Q: The target is the ribbon-helix-helix protein CopG domain-containing protein from Mycobacteriaceae: MISLMTGRAKTGRPSLGDRVVMTAKLPNVVREAADAAAHDHKIDRCVLLAEIVSFHYGRPDLMRHLPQRLLFETQRNTTVLTYEDRQLGQHVPVKPPPAVAEQVREHAERLGVPRSALLADIISQHLGYPELVRELDTPKEGLPLAM

The starting minibinder is: HEERRRYRKETKDTIRLIIAMLESGAVDDEDIADLADDFRVSAKNLFRVDDDENGREIKEKFYQLMDKIKAFQKDKTDEEELIRLLKEFLKLLQ

In silico complex, binder last:
Amino acid sequence: MISLMTGRAKTGRPSLGDRVVMTAKLPNVVREAADAAAHDHKIDRCVLLAEIVSFHYGRPDLMRHLPQRLLFETQRNTTVLTYEDRQLGQHVPVKPPPAVAEQVREHAERLGVPRSALLADIISQHLGYPELVRELDTPKEGLPLAM
Amino acid sequence: HEERRRYRKETKDTIRLIIAMLESGAVDDEDIADLADDFRVSAKNLFRVDDDENGREIKEKFYQLMDKIKAFQKDKTDEEELIRLLKEFLKLLQ
């Protein structure tokens, strides 16, 4: 019986488009740090950012390039930030696996914030700029609308 | 420091991101609107500081492209044509 031979091996579809395109609007200093880290590890920035987000949500099994210890060892940057450092640049791509993208979406919904803002906070925190985090782990549900 | 180089890079990066989002097949209305606005702002800044011989043609293509993006936001039709036009504009910016 050869029906067993028609299974997974012959249909081994490449996983085209497994990555979800999301966007983040990063503070300039955070974007520059991301650029430098991507350069140092010889990967695209969108891959670096996706691995940071995967790490944040407890999915290091979805990382291929960054050593996890680098993210555990990232220390707060003590450099005084300029006005320009704090300004947001244009949106940049973050291409997480679908499971991580879903966690981002669900988390942003729970916080009541845009996905772009949540991603910026996650990335800022893990690149050593926790003072630039605005919405992450700061619940807003207890505040009445002042309308 | 060099505003022309910065605005050109920003414009090209935004175009590439719009293309990537369209090619992924998972286009979010808010994201495409945000990227369209990024594109408009960076391109207009580029036009302000970049006075080369192709300026009129590039501006003409830009307005055509903005109209096409707006139409896509409304109907979600002609995605392949929009991608082609974005790639053509990217080549014009070299």

A: All structures and binding effects discussed here are computed, not measured.

Q: The binder's Asp34, in helix 2, rests against target His91. How does Asp34Ser rate: helpful, harmful or neutral?

A: Neutral, by prediction. Ser34 hydrogen-bonds to His91, perhaps making up for the lost packing. The starting design remains the template, meaning the best design so far, on which each variant is built.

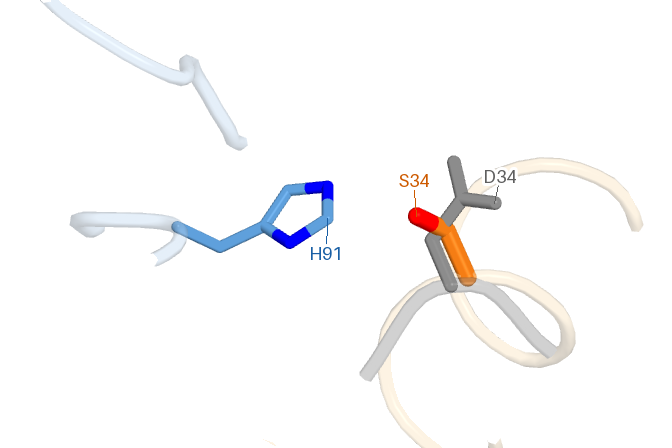
Asp34Ser beside target His91, with the old side chain gray, the new one orange and the target's residues blue. Only one of the repeated predictions is pictured each time, with dashes for its possible hydrogen bonds; the text goes by what most predictions agree on, which may be fewer bonds.

Q: Asp34His changes the same neighbor of His91, alongside Leu86Ala and Leu92Phe in helix 4, where neither leucine steadily touches the target. True or false: this set strengthens predicted binding.

A: False; predicted binding gets weaker, and the template stays. The variant cannot be placed reliably on the target, so contacts offer no explanation, and no single replacement can be blamed.

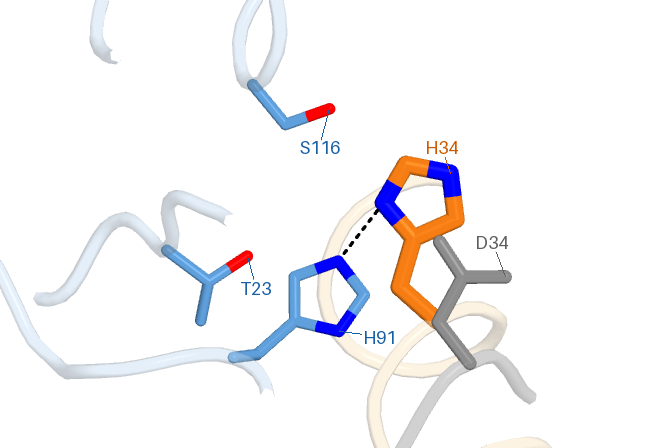
Asp34His with target Thr23, His91 and Ser116.

Q: The binder's Asp38, in helix 2, lies against target Gln90 and His91 and hydrogen-bonds to both. Would one expect Asp38Leu to bind less well than the template?

A: Yes, it is expected to bind less well, so Asp38 stays. Where this variant sits is uncertain, but leucine's side chain cannot form hydrogen bonds, and losing those to His91 is a likely cost.

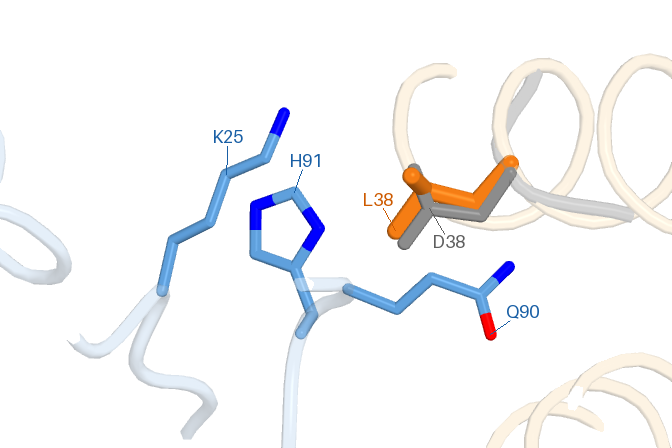
Asp38Leu, laid onto the earlier design's pose, with target Lys25, Gln90 and His91.

Q: Does Asp34Asn, again replacing the aspartate that rests on target His91, help, hurt or make no difference?

A: It is predicted to help, and this variant becomes the template. Asn34 still leans on His91, while binder Glu30 gains packing against target Pro114 and Arg115 and a hydrogen bond to the Arg115 backbone. Binder Leu17 loses touch with target Thr23, as does binder Leu35 with His91. Serine also removes the charge, without benefit, so the amide's shape or bonding pattern may be what matters.

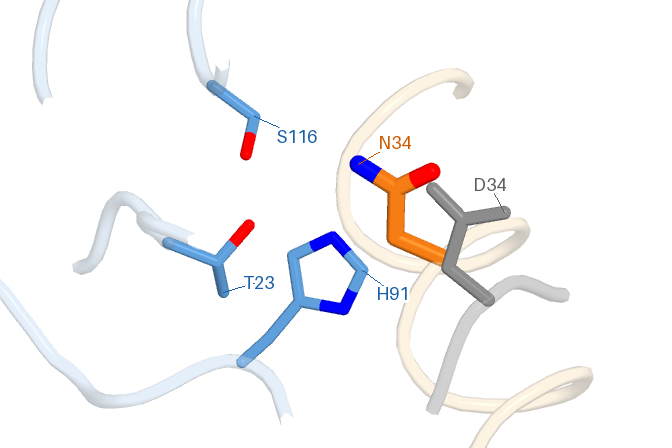
Asp34Asn with target Thr23, His91 and Ser116.

Q: Met21, in the binder's helix 1, sits against target Val21. True or false: Met21Gly is predicted to strengthen binding.

A: False; modelled binding is essentially unchanged, and Met21 stays. Gly21 makes no lasting contact and the binder shifts. Its Ala26 forms a backbone-to-backbone hydrogen bond with target Val21 and its Asn34 bonds to target Thr23, while its Leu17 and Glu30 leave target Val92 and Pro114, respectively. The gains and losses may cancel.

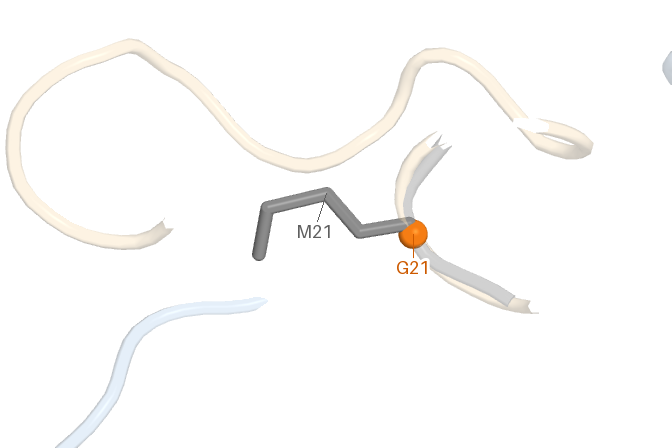
Met21Gly, with the old binder laid onto the new pose and no target residue near enough to draw.

Q: The binder's Glu10, in helix 1, lies along target Gln90. Should Glu10Ser be expected to weaken binding?

A: Yes, predicted binding is weaker, and the variant is set aside. Ser10 hydrogen-bonds to Gln90, and binder Asp28 gains packing against target Arg115. A longer side chain resting on Gln90 seems worth more than serine's hydrogen bond.

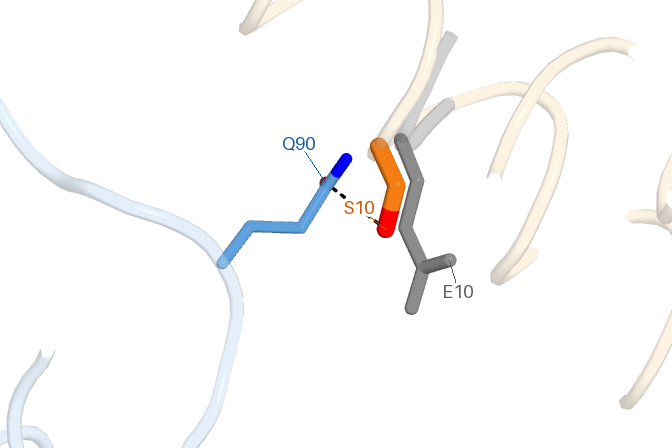
Glu10Ser beside target Gln90.

Q: How do Glu10Ile, Met21Gln and Asp38Glu rate together? In the template, Glu10 touches target Gln90, Met21 touches target Val21, and Asp38 meets Gln90 and hydrogen-bonds to His91.

A: They hurt predicted binding badly, and none is kept. No dependable bound arrangement emerges, so the loss cannot be traced to a particular contact or replacement.

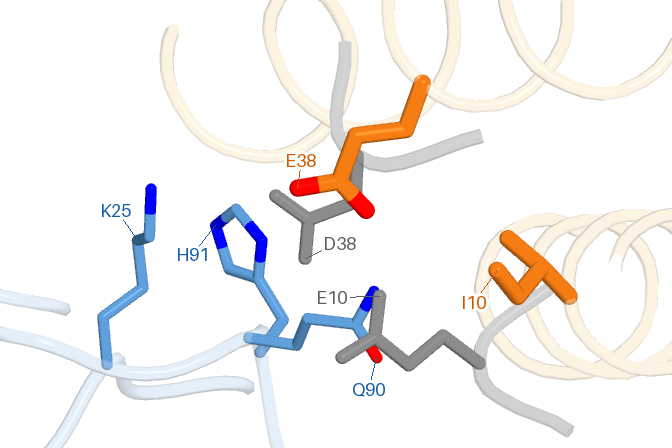
Asp38Glu and Glu10Ile with target Lys25, Gln90 and His91.

Q: The binder's Glu30, in helix 2, lies against target Pro114 and Arg115, forming a salt bridge with the arginine and a hydrogen bond to its backbone. True or false: Glu30Ser strengthens modelled binding.

A: False; computed binding weakens, so Glu30 stays. Ser30 has no stable hold on the target. Binder Asp28 gains packing against Arg115, but binder Asp31 loses its packing against target Thr23. Short, uncharged serine probably cannot replace glutamate's reach and its attraction to arginine.

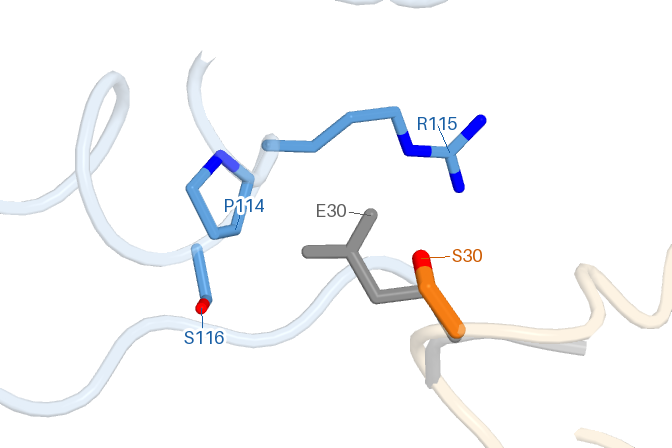
Glu30Ser with target Pro114, Arg115 and Ser116.

Q: Consider Ala20Leu, Glu30Met and Asp31Glu. The binder's Ala20, in helix 1, grazes target Val21, and its Glu30 holds Pro114 and Arg115. Its Asp31, in helix 2, touches target Met22, hydrogen-bonds to Thr23 and pairs with Arg115. Is this variant expected to bind less well than the template?

A: Yes, that is the prediction, and the template stands. Leu20 reaches target Pro93 and Lys95, and Glu31 keeps the same partners, bonding to the Thr23 backbone too. Met30 merely rests against Arg115. Its lost salt bridge is a plausible cause, in line with Glu30Ser, though the effects are not separated here.

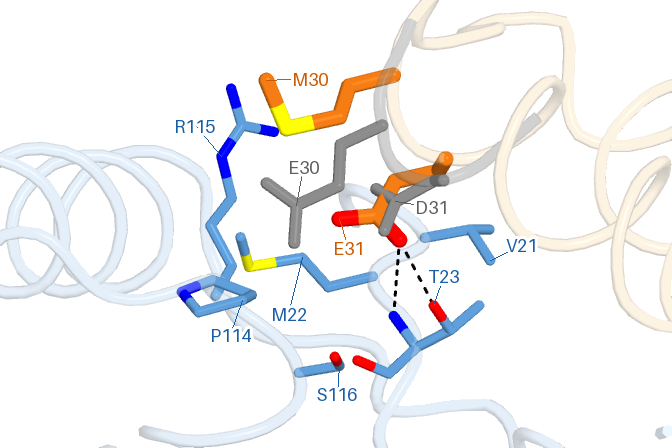
Asp31Glu and Glu30Met with target Met22, Thr23, Pro114, Arg115 and their neighbors.

Q: How does Glu30Val rate on its own, replacing the glutamate that engages target Pro114 and Arg115?

A: It hurts greatly in the prediction and is dropped. Its contacts cannot be assigned with confidence. Valine lacks the charge, as serine and methionine do, and its branching near the backbone suits helices poorly, which may add to the damage.

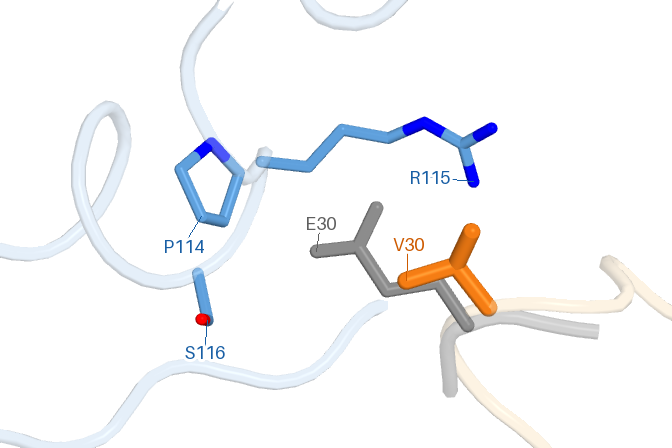
Glu30Val with target Pro114, Arg115 and Ser116.

Q: Ser24, in the binder's helix 1, only brushes target Val21. True or false: Ser24Asp strengthens computed binding.

A: False; predicted binding is about the same, and Ser24 stays. Asp24 also just skims Val21, so the added charge apparently finds no partner.

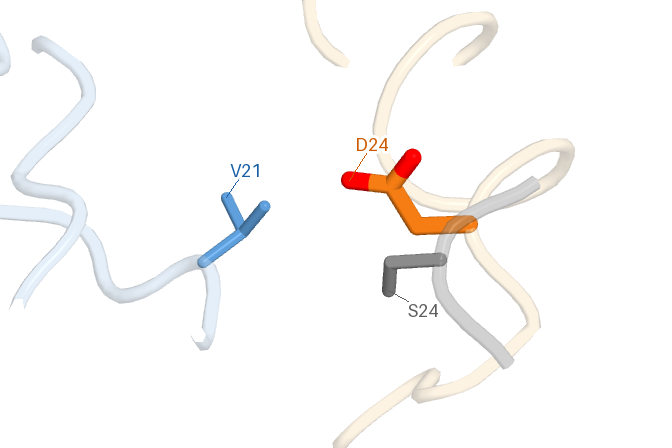
Ser24Asp beside target Val21.

Q: The binder's Thr14, in helix 1, hydrogen-bonds to target Gln90, its Ala20 grazes Val21, and its Asp38 touches Gln90 and bonds to His91. Would Thr14Val, Ala20Val and Asp38Glu together be expected to weaken binding?

A: No, comparable binding is expected, and the template is unchanged. Val14 hardly reaches Gln90, and Val20 brushes target Val21 and Lys95, but Glu38 hydrogen-bonds to both Gln90 and His91. Binder Glu10, Leu17 and Leu35 gain contacts in that patch, while binder Glu30 and Asp31 lose some with target Pro114, Arg115 and Thr23. This looks like a trade between patches, with glutamate tolerated at position 38 in this company.

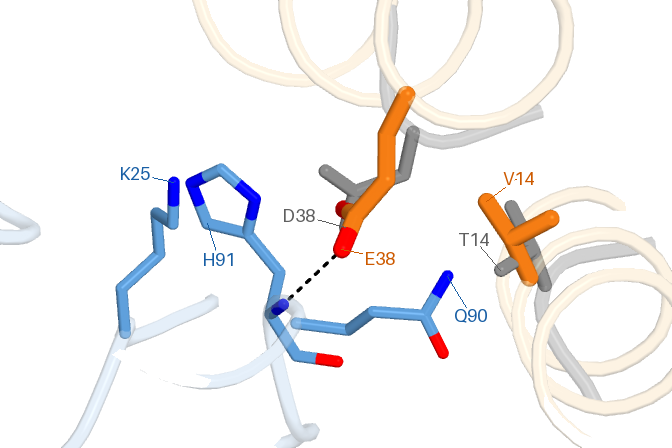
Asp38Glu and Thr14Val with target Lys25, Gln90 and His91.

Q: Leu17, in the binder's helix 1, presses against target Val92 and Pro93. Is Leu17Thr helpful, harmful or neutral?

A: Helpful, with a large predicted gain, and this variant becomes the template. Thr17 keeps only the contact with Pro93, so the contacts do not explain the improvement. Possibly a smaller, more polar side chain is easier to accommodate here.

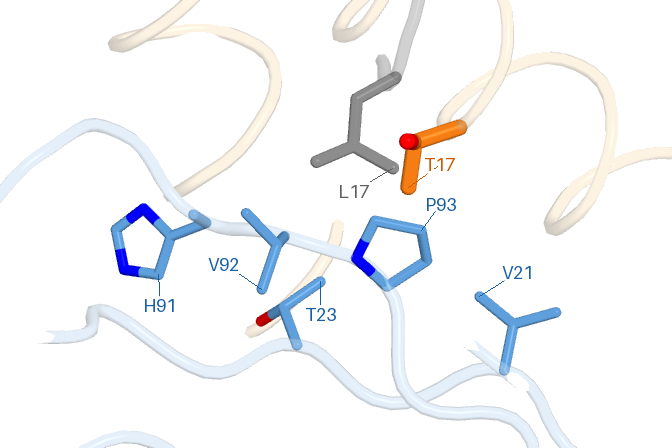
Leu17Thr with target Val21, Thr23, His91, Val92 and Pro93.

Q: The binder's Asp31 hydrogen-bonds to target Thr23 and forms a salt bridge with Arg115. Its Asp78, in a loop, and Glu80, in helix 4, have no regular target partners. True or false: Asp31Asn, Asp78Phe and Glu80Lys together strengthen predicted binding.

A: False; computed binding is far weaker, and the template stays. The variant has no trustworthy placement. Removing acids and adding a lysine may be unfavorable at a site rich in arginine and lysine, but each replacement's share is unknown.

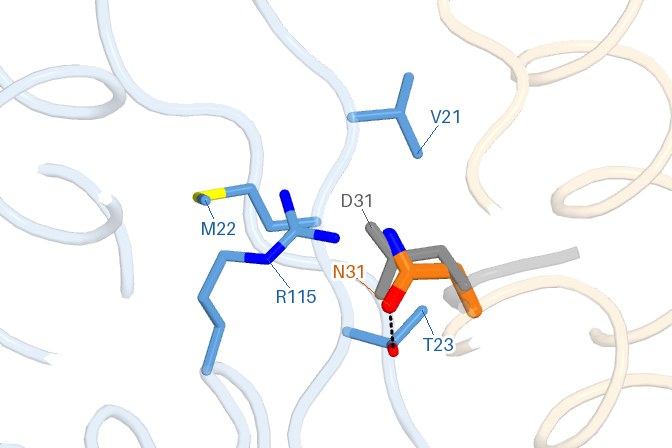
Asp31Asn with target Val21, Met22, Thr23 and Arg115.

Q: Ala26Leu lies in the binder's strand, Asn54Asp in helix 3 and Lys91Asp in helix 4. None of the old residues consistently meets the target. Would the combination be expected to bind less well?

A: No, predicted binding is similar, and the variant is not adopted. The binder shifts, and Leu26 lightly touches target Val20. Neither new aspartate engages the target, which may be why so little changes.

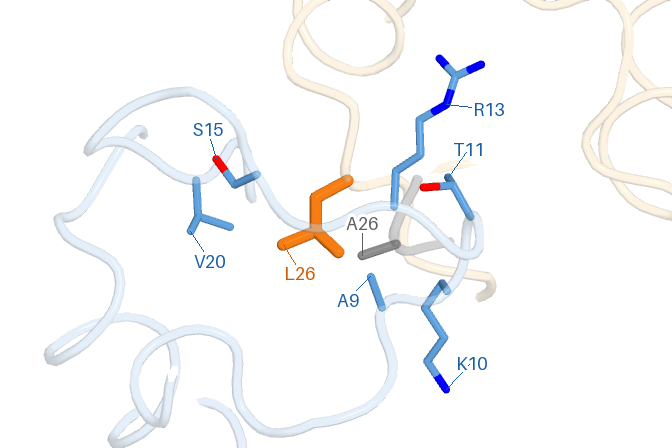
Ala26Leu with target Ala9, Lys10, Thr11, Arg13, Ser15 and Val20.

Q: How does Ala26Leu rate alone, given that the alanine has no steady target partner?

A: Neutral, by prediction, so the template holds. The binder again moves, Leu26 grazes target Val20, and binder Asp38 gains a salt bridge with target Lys25. These contacts seem to bring no net advantage.

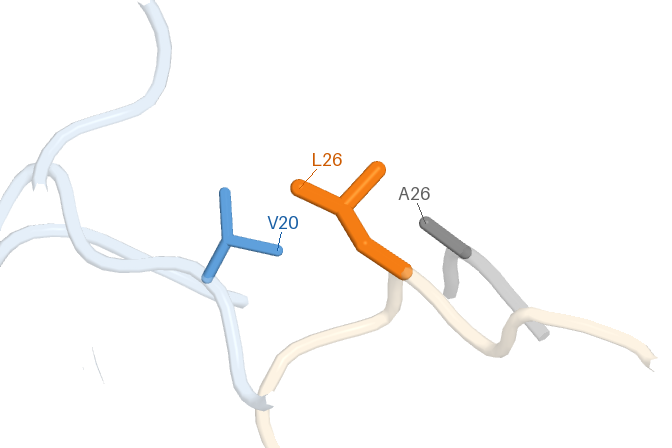
Ala26Leu beside target Val20.

Q: True or false: His1Ser, Ala20Asp and Ala26Leu together strengthen modelled binding. The binder's Ala20 just reaches target Val21 and Lys95, while its N-terminal His1 and its Ala26 make no lasting contact.

A: True, predicted binding improves, and all three enter the template. The binder repositions, with Asp20 lying against Lys95 in a salt bridge, Leu26 resting on target Lys10, and Ser1 still unengaged. The new charge pair is an appealing explanation, since Ala26Leu alone is neutral, but Ala20Asp is not isolated and the replacements may cooperate.

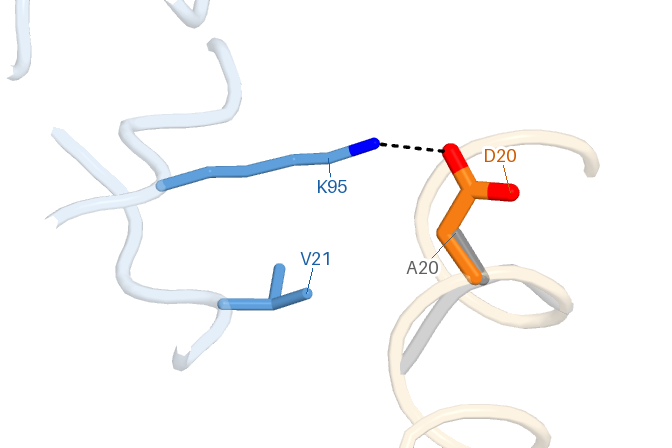
Ala20Asp with target Val21 and Lys95, the old binder laid onto the new pose.

Q: The binder's Glu10 rests on target Gln90 and hydrogen-bonds to it through its own backbone. Would one expect Glu10Gln to bind less well?

A: No, comparable binding is expected, and Glu10 stays. Gln10 keeps both interactions. Taken with Glu10Ser, this suggests that length matters more than charge here.

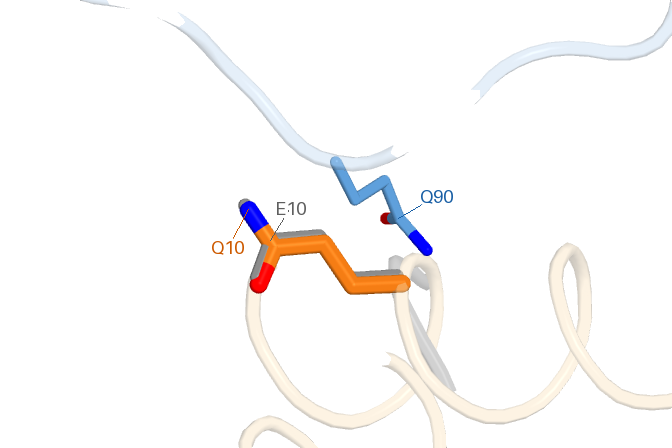
Glu10Gln beside target Gln90.

Q: Which design is best overall?

A: The one carrying His1Ser, Leu17Thr, Ala20Asp, Ala26Leu and Asp34Asn. It is predicted to bind far better than the start, with a confidently modelled interface.

Its sequence is: SEERRRYRKETKDTIRTIIDMLESGLVDDEDIANLADDFRVSAKNLFRVDDDENGREIKEKFYQLMDKIKAFQKDKTDEEELIRLLKEFLKLLQ

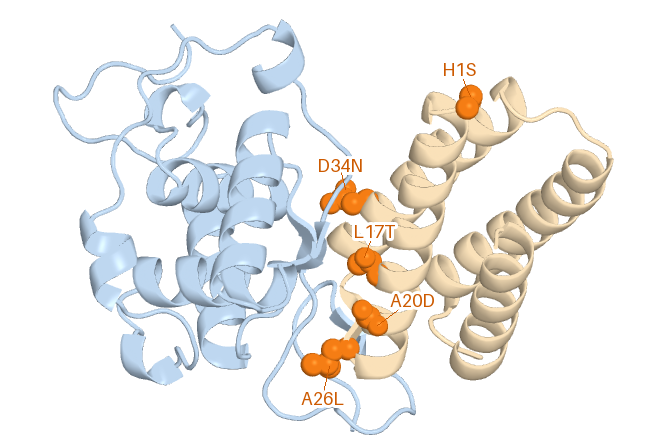
The whole final complex, with the target pale blue, the binder pale orange and the side chains that differ from the start as orange spheres.

Q: What does this target want from a binder?

A: The predictions favor acidic side chains facing its basic ones. Binder Asp28, Glu30 and Asp31 gather around target Arg115, binder Asp20 pairs with target Lys95, and binder Glu80 with target Arg13. Of these, Glu30 has the most direct support.

At target Gln90 and His91, they favor polar residues that both pack and hydrogen-bond: glutamate or glutamine at binder position 10, asparagine at 34 and an acid at 38, with Thr14 also bonding to Gln90. Against target Pro93, threonine is much preferred to leucine at binder position 17.

In the final model, the backbones of binder Gly25, Val27 and Asp29 also bond to those of target Thr11, Ala9 and Gly7, with binder Leu26 against target Lys10, though what this stretch contributes is not isolated.

The predictions argue against serine or valine at binder position 30, leucine at 38 and serine at 10. They favor matching charge, reach and hydrogen bonding over simply adding hydrophobic bulk.